User: A tryptophan sits beside a lysine on a helix of the target, a DUF2750 domain-containing protein from Alteromonadaceae. How does this 88-residue minibinder meet them?

Target: MSSQALIDANDRLTTKQRYQSFIEQARKAQQVWTLSDEQGCLIIETGDEKVLLLWSEQALAEHWASKDHANFKALAISLSDLTEKWLPGMANDGFDLAVAPSFAGEGTIVAPLDLADELSSGKIK

Starting binder: SAIERAKELARMLENGEGDIKEVAREIRENVEKYREEAEKSEEARKVYDKVISFARDLEKGIPNPPGLGWQIRMLKKFIEELEELLSQ

Structure prediction before any mutation:
């Protein structure tokens, strides 16, 4: 499947479907993607919320960045680093996550420890 | 000692001193000298693995990740725990 076909299919999903797809694919690939430049990770501030953006696929992150954040590069985070270091540190410092935003719709806002729990409970059923 | 050097380096990170990549690398290299001793107990091995894992992640040099301060504090804490376990 081409990167464009992946992007088009993802854009047809609802916000809830993109979240579920993210969980499934992150567990399968054992990594996620965020955006970073030379100064640091992209953080979106809305009201009192500070969020880090996450995607399950490099192409999805790059596509989202291409519109208004072209200077940012996709950055891979292993699932173990995410759940053991990034998410606990983000919980401590008051960050949330926005999972799988697309041009078709907003990402799911989730607390770091809730996301860690979902990524760590990889039940097949 | 190498463990005392690792503690000094962790204090440097906490104080914003030095290049994070290089200081984390030096922490990892000093702590690795205790690999065989840490293997002698399950508790020491687990803490050793945490020190190596946290140092390795910082060694990647991702600039200003969210939660960096917490990660540095945990690295320092794990080094101190390892020292205590090795002295038992």
């Amino acid at each position: 499947m081409s990167s464009q076909a992946l992007i088009d299919a993802n854009d047809r999903l609802t916000t809830k479907q993109r979240y579920q797809s993210f969980i499934e694919q992150a567990r399968k690939a054992q990594q996620v993607w965020t955006l970073s430049d030379e100064q640091g990770c992209l953080i979106i501030e809305t009201g009192d919320e500070k969020v880090l953006l996450l995607w399950s696929e490099q192409a999805l992150a790059e596509h989202w960045a291409s519109k208004d954040h072209a200077n940012f590069k996709a950055l891979a985070i292993s699932l173990s680093d995410l759940t053991e270091k990034w998410l606990p540190g983000m919980a401590n410092d008051g960050f949330d996550l926005a999972v799988a935003p697309s041009f078709a719709g907003e990402g799911t806002i989730v607390a770091p420890l809730d996301l860690a729990d979902e990524l760590s409970s990889g039940k097949i059923k | 000692s190498a463990i005392e050097r690792a503690k000094e380096l962790a204090r440097m990170l906490e104080n914003g001193e030095g290049d994070i990549k290089e200081v984390a690398r030096e922490i990892r290299e000093n702590v690795e000298k205790y690999r065989e001793e840490a293997e002698k107990s399950e508790e020491a091995r687990k803490v050793y693995d945490k020190v190596i894992s946290f140092a390795r992640d910082l060694e990647k040099g991702i600039p200003n990740p969210p939660g960096l301060g917490w990660q540095i504090r945990m690295l320092k804490k794990f080094i101190e725990e390892l020292e205590e376990l090795l002295s038992q």

Advisor: Every structure and binding outcome here is predicted, and none is measured. Those target residues are W86 and K85. The binder's S53, F54 and D57 on helix 3, and W70 and Q71 on helix 4, gather around K85. The loop between these helices lies across W86 and neighboring hydrophobic residues.

User: In the binder, P65 packs against target W86, and Q71 against target K85. What do P65L and Q71R do?

Advisor: The design scores above the start and becomes the parent. Both new residues keep those partners. Binder D57 trades its hydrogen bond to W86 for a salt bridge with K85, and binder N64 bonds to the target's Q39 backbone, while binder K60 loses its salt bridge to target D81. The rearranged polar contacts may help, but neither substitution can be credited alone.

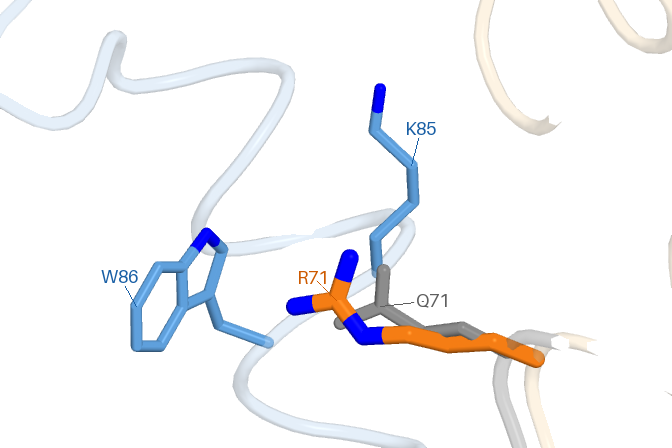
Q71R beside target K85 and W86, with the old side chain gray, the new one orange and target residues blue. These views use one predicted model apiece and draw its polar contacts as dashes; the text follows the consensus of the predictions, so the two can differ.

User: D57 and R71 both touch target K85. What about D57T with R71K?

Advisor: It is far less likely to bind, by the model, and has no reliable pose. Threonine cannot form the salt bridge and lysine lacks arginine's flat guanidinium group, so either could matter.

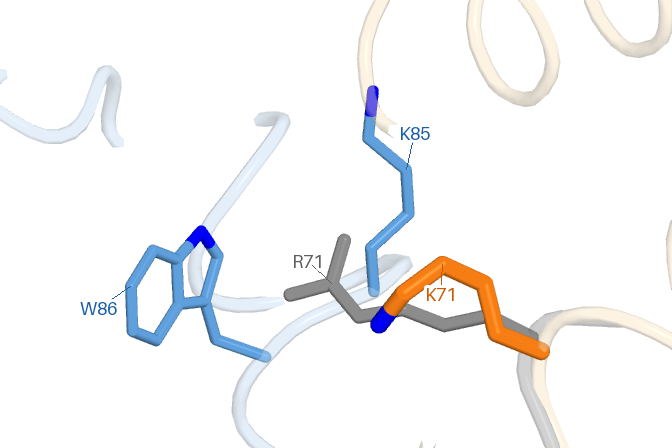
R71K laid onto the parent's pose, near target K85 and W86.

User: And D57E with G67K? D57 pairs with target K85, and G67's backbone bonds to target D93.

Advisor: That scores far below the parent, with its placement uncertain. Glutamate keeps the charge but reaches farther, and lysine may crowd a turn that suits glycine.

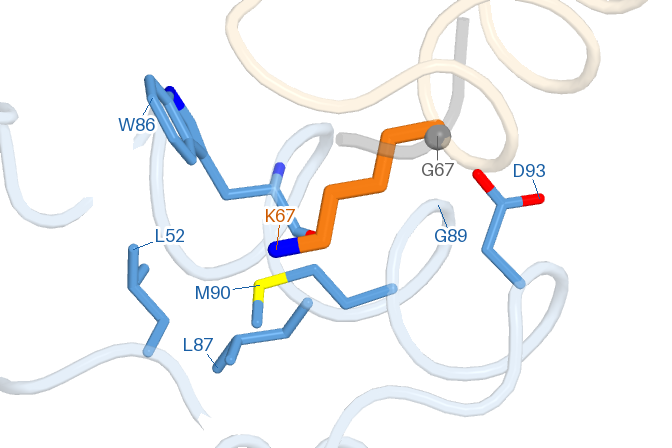
G67K overlaid on the parent's pose, near target W86, M90 and D93.

User: S53 hydrogen-bonds to target K85, and F54 packs against it. How do S53N and F54Y fare?

Advisor: They score far below the parent. Both still touch K85, but the backbone hydrogen bond at 53 goes, as does binder N64's bond to target Q39. The larger side chains may nudge the binder out of place.

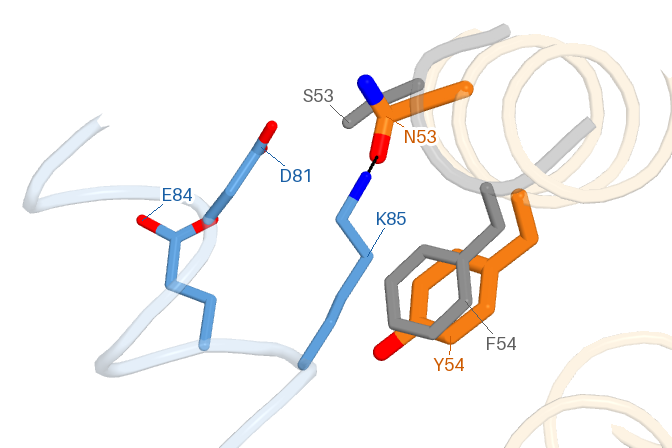
F54Y and S53N with target D81, E84 and K85.

User: What about S53A, at that same K85 contact, with L68M, where leucine grazes target D93?

Advisor: By the model, binding is much less likely. A53 has no lasting target contact, while M68 still only grazes D93. Losing serine's hydrogen bonds is a plausible cause, though it is not isolated.

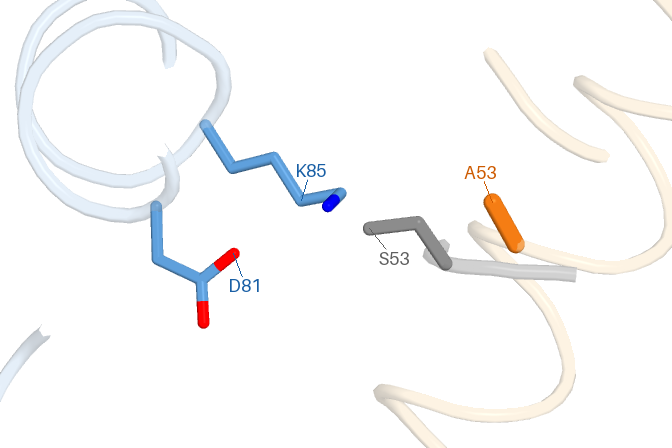
S53A near target D81 and K85.

User: N64 bonds to the target's Q39 backbone, and L68 brushes D93. What happens with N64K and L68A?

Advisor: The design falls far below the parent. K64 only skims target Q39, G40 and C41, and A68 still brushes D93. Binder P66 gains packing, but binder S53 and G67 lose their backbone hydrogen bonds, suggesting an unfavorable shift of the loop.

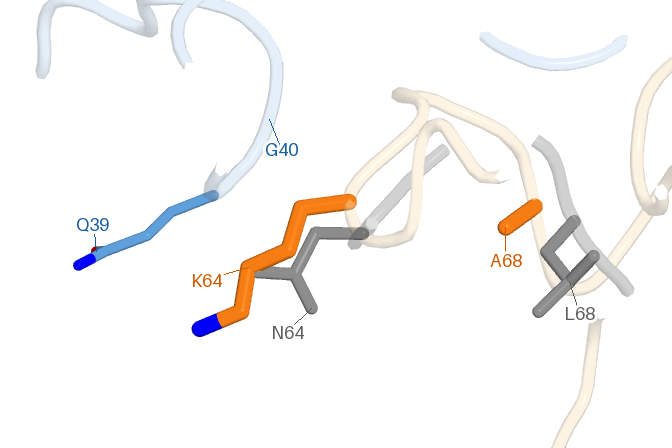
N64K and L68A with target Q39 and G40.

User: P66 nestles against target W86, M90 and F95, and D57 pairs with K85. What of D57A with P66Q?

Advisor: It is far less likely to bind, by the model, and no dependable pose emerges. Alanine removes a charge, and glutamine puts a flexible polar group where a rigid ring meets a greasy patch. Both could be costly.

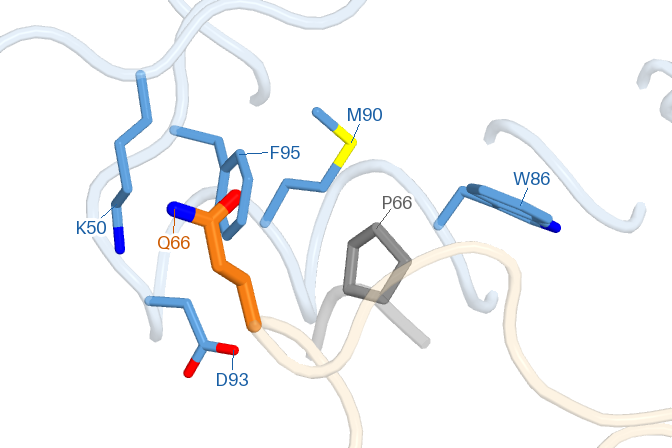
P66Q placed on the parent's pose, near target W86, M90 and F95.

User: F54 and R71 both lean on target K85. How about F54S and R71Q?

Advisor: The pair scores far below the parent, with no trustworthy pose. Shorter polar residues probably cover less of that lysine's hydrocarbon stem.

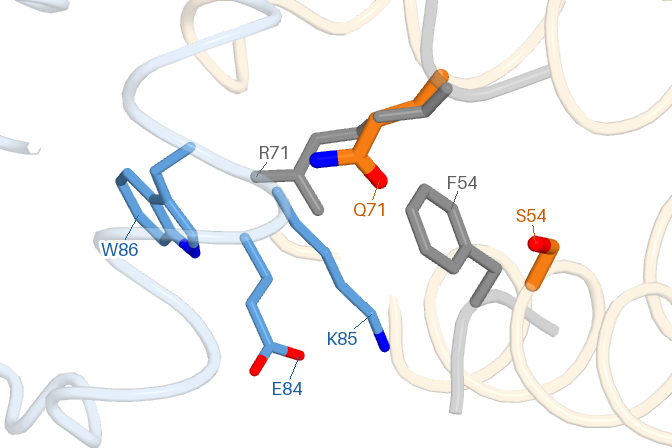
R71Q and F54S with target E84, K85 and W86.

User: Suppose R71Q, at the K85 contact, comes with P63V, where proline rests on target Q39 and G40?

Advisor: Predicted binding is much less likely, and the model cannot settle on a placement. Valine may loosen the loop, but the loss of arginine could equally be responsible.

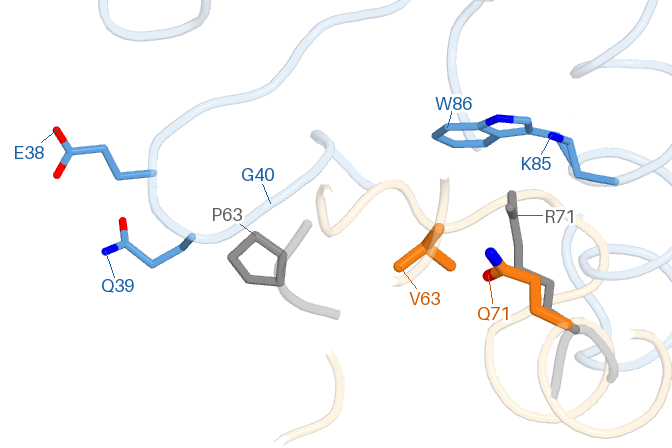
P63V and R71Q laid onto the parent's pose, near target Q39, G40, K85 and W86.

User: I62 lightly touches target W86, and R71 packs on K85. What do I62R and R71Y give?

Advisor: A design far below the parent, without a convincing pose. A charge at 62 may suit the hydrophobic surface poorly, and a stiff ring may not follow arginine's path.

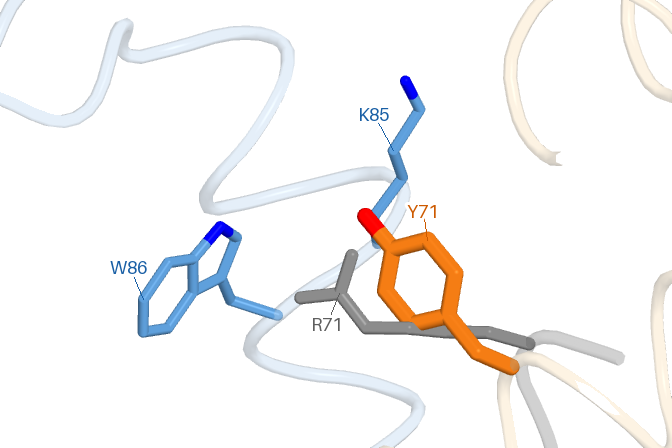
R71Y beside target K85 and W86.

User: And D57N with P63A, changing the salt bridge to target K85 and the contact with Q39 and G40?

Advisor: This scores far below the parent, and its position is unresolved. Asparagine keeps the shape without the charge, while alanine frees the backbone. Their effects cannot be separated.

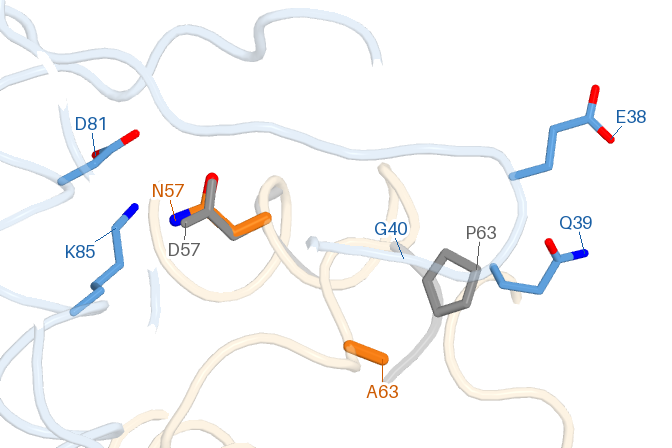
D57N and P63A overlaid on the parent's pose, near target Q39, G40, D81 and K85.

User: R73 just reaches target N92. What does R73K do alone?

Advisor: It scores about level with the parent, which stays. K73 makes no persistent contact, so that light touch seems dispensable.

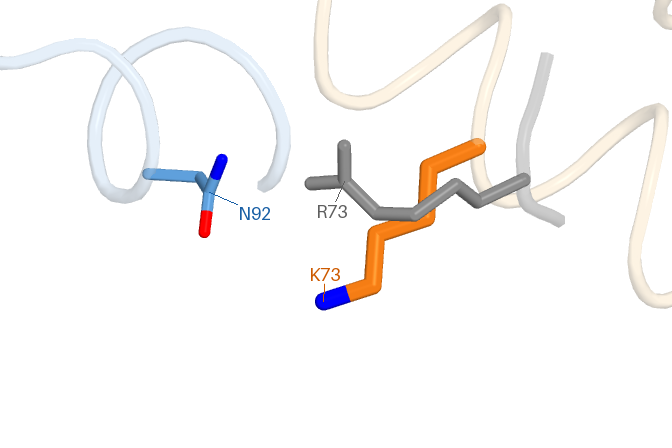
R73K near target N92.

User: Neither R56 nor M74 has a regular target contact. What about R56K with M74A?

Advisor: This design is more likely to bind, by the model, and becomes the parent. The new residues also lack steady contacts, so the interface does not explain the gain. An effect within the binder's helices is possible.

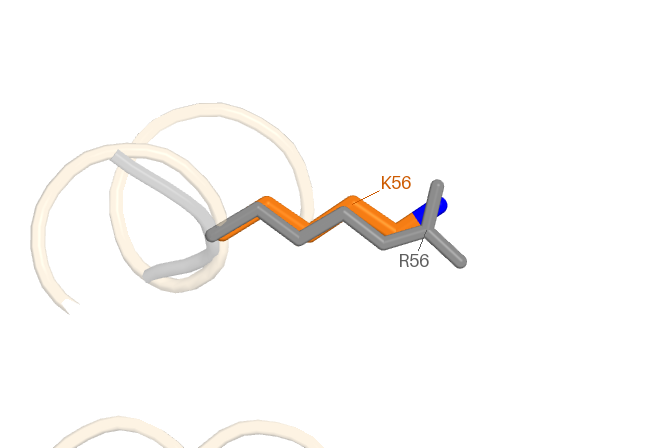
R56K, with no target residue close enough to be drawn.

User: I62 now grazes target L75 and W86, and L65 packs on W86. How do I62R and L65Y fare?

Advisor: They score far below the new parent. R62 packs on L75 and Y65 on W86, while binder P63 loses target G40. The added bulk or charge may displace the loop.

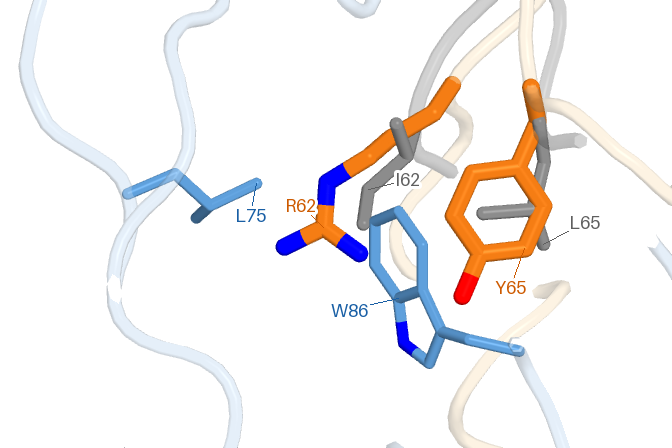
I62R and L65Y with target L75 and W86.

User: What about P66H, where proline meets target W86, M90 and F95, together with R73T at the faint N92 contact?

Advisor: By the model, it is far less likely to bind, and no firm pose appears. Since position 73 tolerates lysine, suspicion falls on the larger, more polar histidine, though threonine could also weaken helix 4.

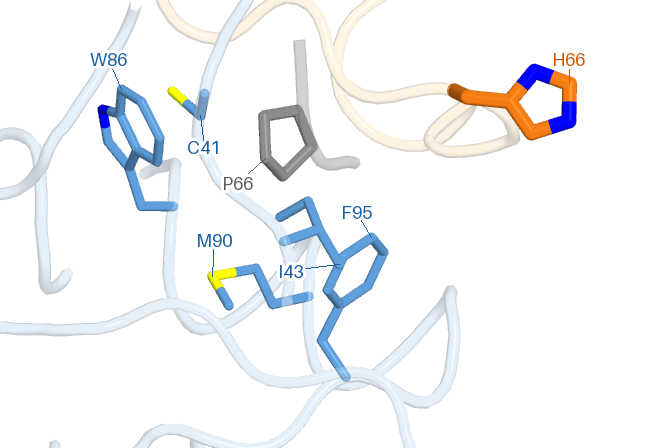
P66H placed on the parent's pose, near target W86, M90 and F95.

User: K60 brushes target D81, and R71 lies against K85 and W86. What happens with K60H and R71A?

Advisor: The result is far below the parent, with no credible placement. Alanine cannot span arginine's contact surface, which probably matters more than the marginal touch at 60.

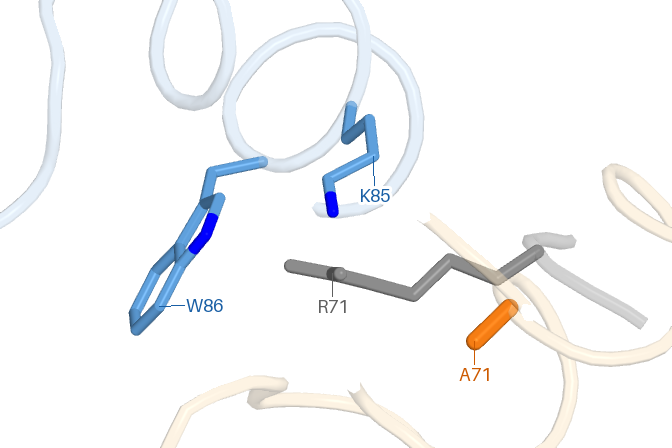
R71A beside target K85 and W86.

User: L65 packs on target W86. What does L65P, restoring the starting residue, do?

Advisor: It scores above the parent and replaces it. P65 has no steady target contact, but binder I62 now packs on target C41, L75 and W86. Binder D57 loses both its salt bridge to K85 and its close approach to the like-charged D81, and binder P63 leaves G40. Proline may shape the loop so that I62 seats better. This also suggests that the earlier gain came from Q71R.

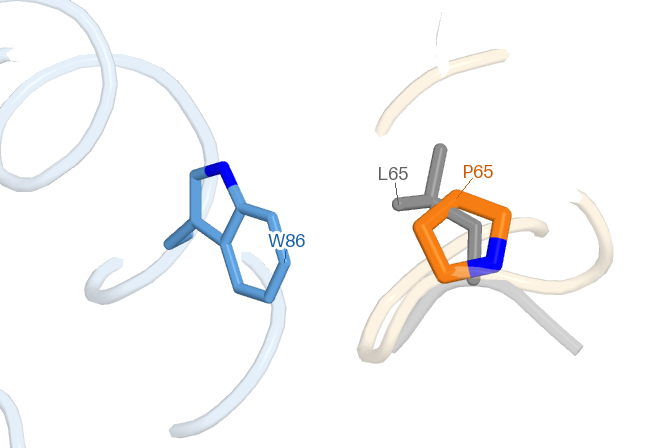
L65P near target W86.

User: F54 packs against target K85. What about F54Y by itself?

Advisor: That is less likely to bind, by the model. Y54 still packs on K85 and the D57 salt bridge returns, but D57 again nears target D81, and binder R71 loses K85. The extra hydroxyl seems to disturb the arrangement around the lysine.

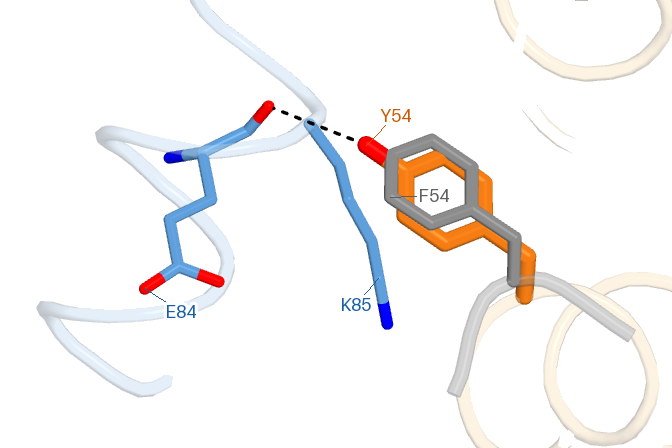
F54Y with target E84 and K85.

User: And F54G, at that K85 contact, with K50R, where the binder's lysine has no regular partner?

Advisor: It scores far below the parent. Neither new residue holds a target contact, binder I62 loses W86, and binder R71 loses K85. Glycine removes the ring and tends to destabilize helices, making it the likelier cause.

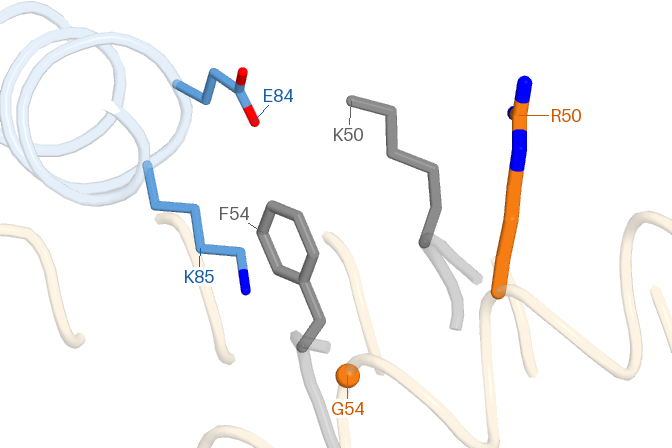
F54G and K50R with target E84 and K85.

User: Which design is best overall, and what does this target want?

Advisor: The best carries R56K, Q71R and M74A, with proline back at 65. It scores far above the start, with a confidently predicted interface.

Final binder: SAIERAKELARMLENGEGDIKEVAREIRENVEKYREEAEKSEEARKVYDKVISFAKDLEKGIPNPPGLGWRIRALKKFIEELEELLSQ

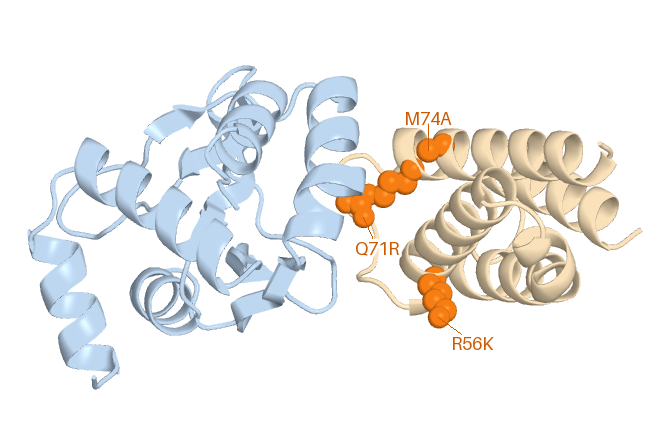
The final complex, with the target pale blue, the binder pale orange and side chains that differ from the start as orange spheres.

The predictions favor surrounding target K85 with a small hydrogen-bonding serine at binder position 53, phenylalanine at 54, aspartate at 57 and a long arginine at 71. Aspartate's salt bridge is absent from the best design, so it appears optional. Binder W70, never varied, covers target K85, P88, G89 and N92.

In the binder's loop, they favor hydrophobic I62 against target C41, L75 and W86, prolines at 63 and 65, compact P66 against W86, M90 and F95, and G67 bonding through its backbone to D93.

They disfavor tyrosine at 54, polar or charged replacements at 62 and 66, and stripping side chains from around K85. Most of that evidence comes from paired substitutions, so the preferences for F54 over tyrosine and P65 over leucine are the most directly supported.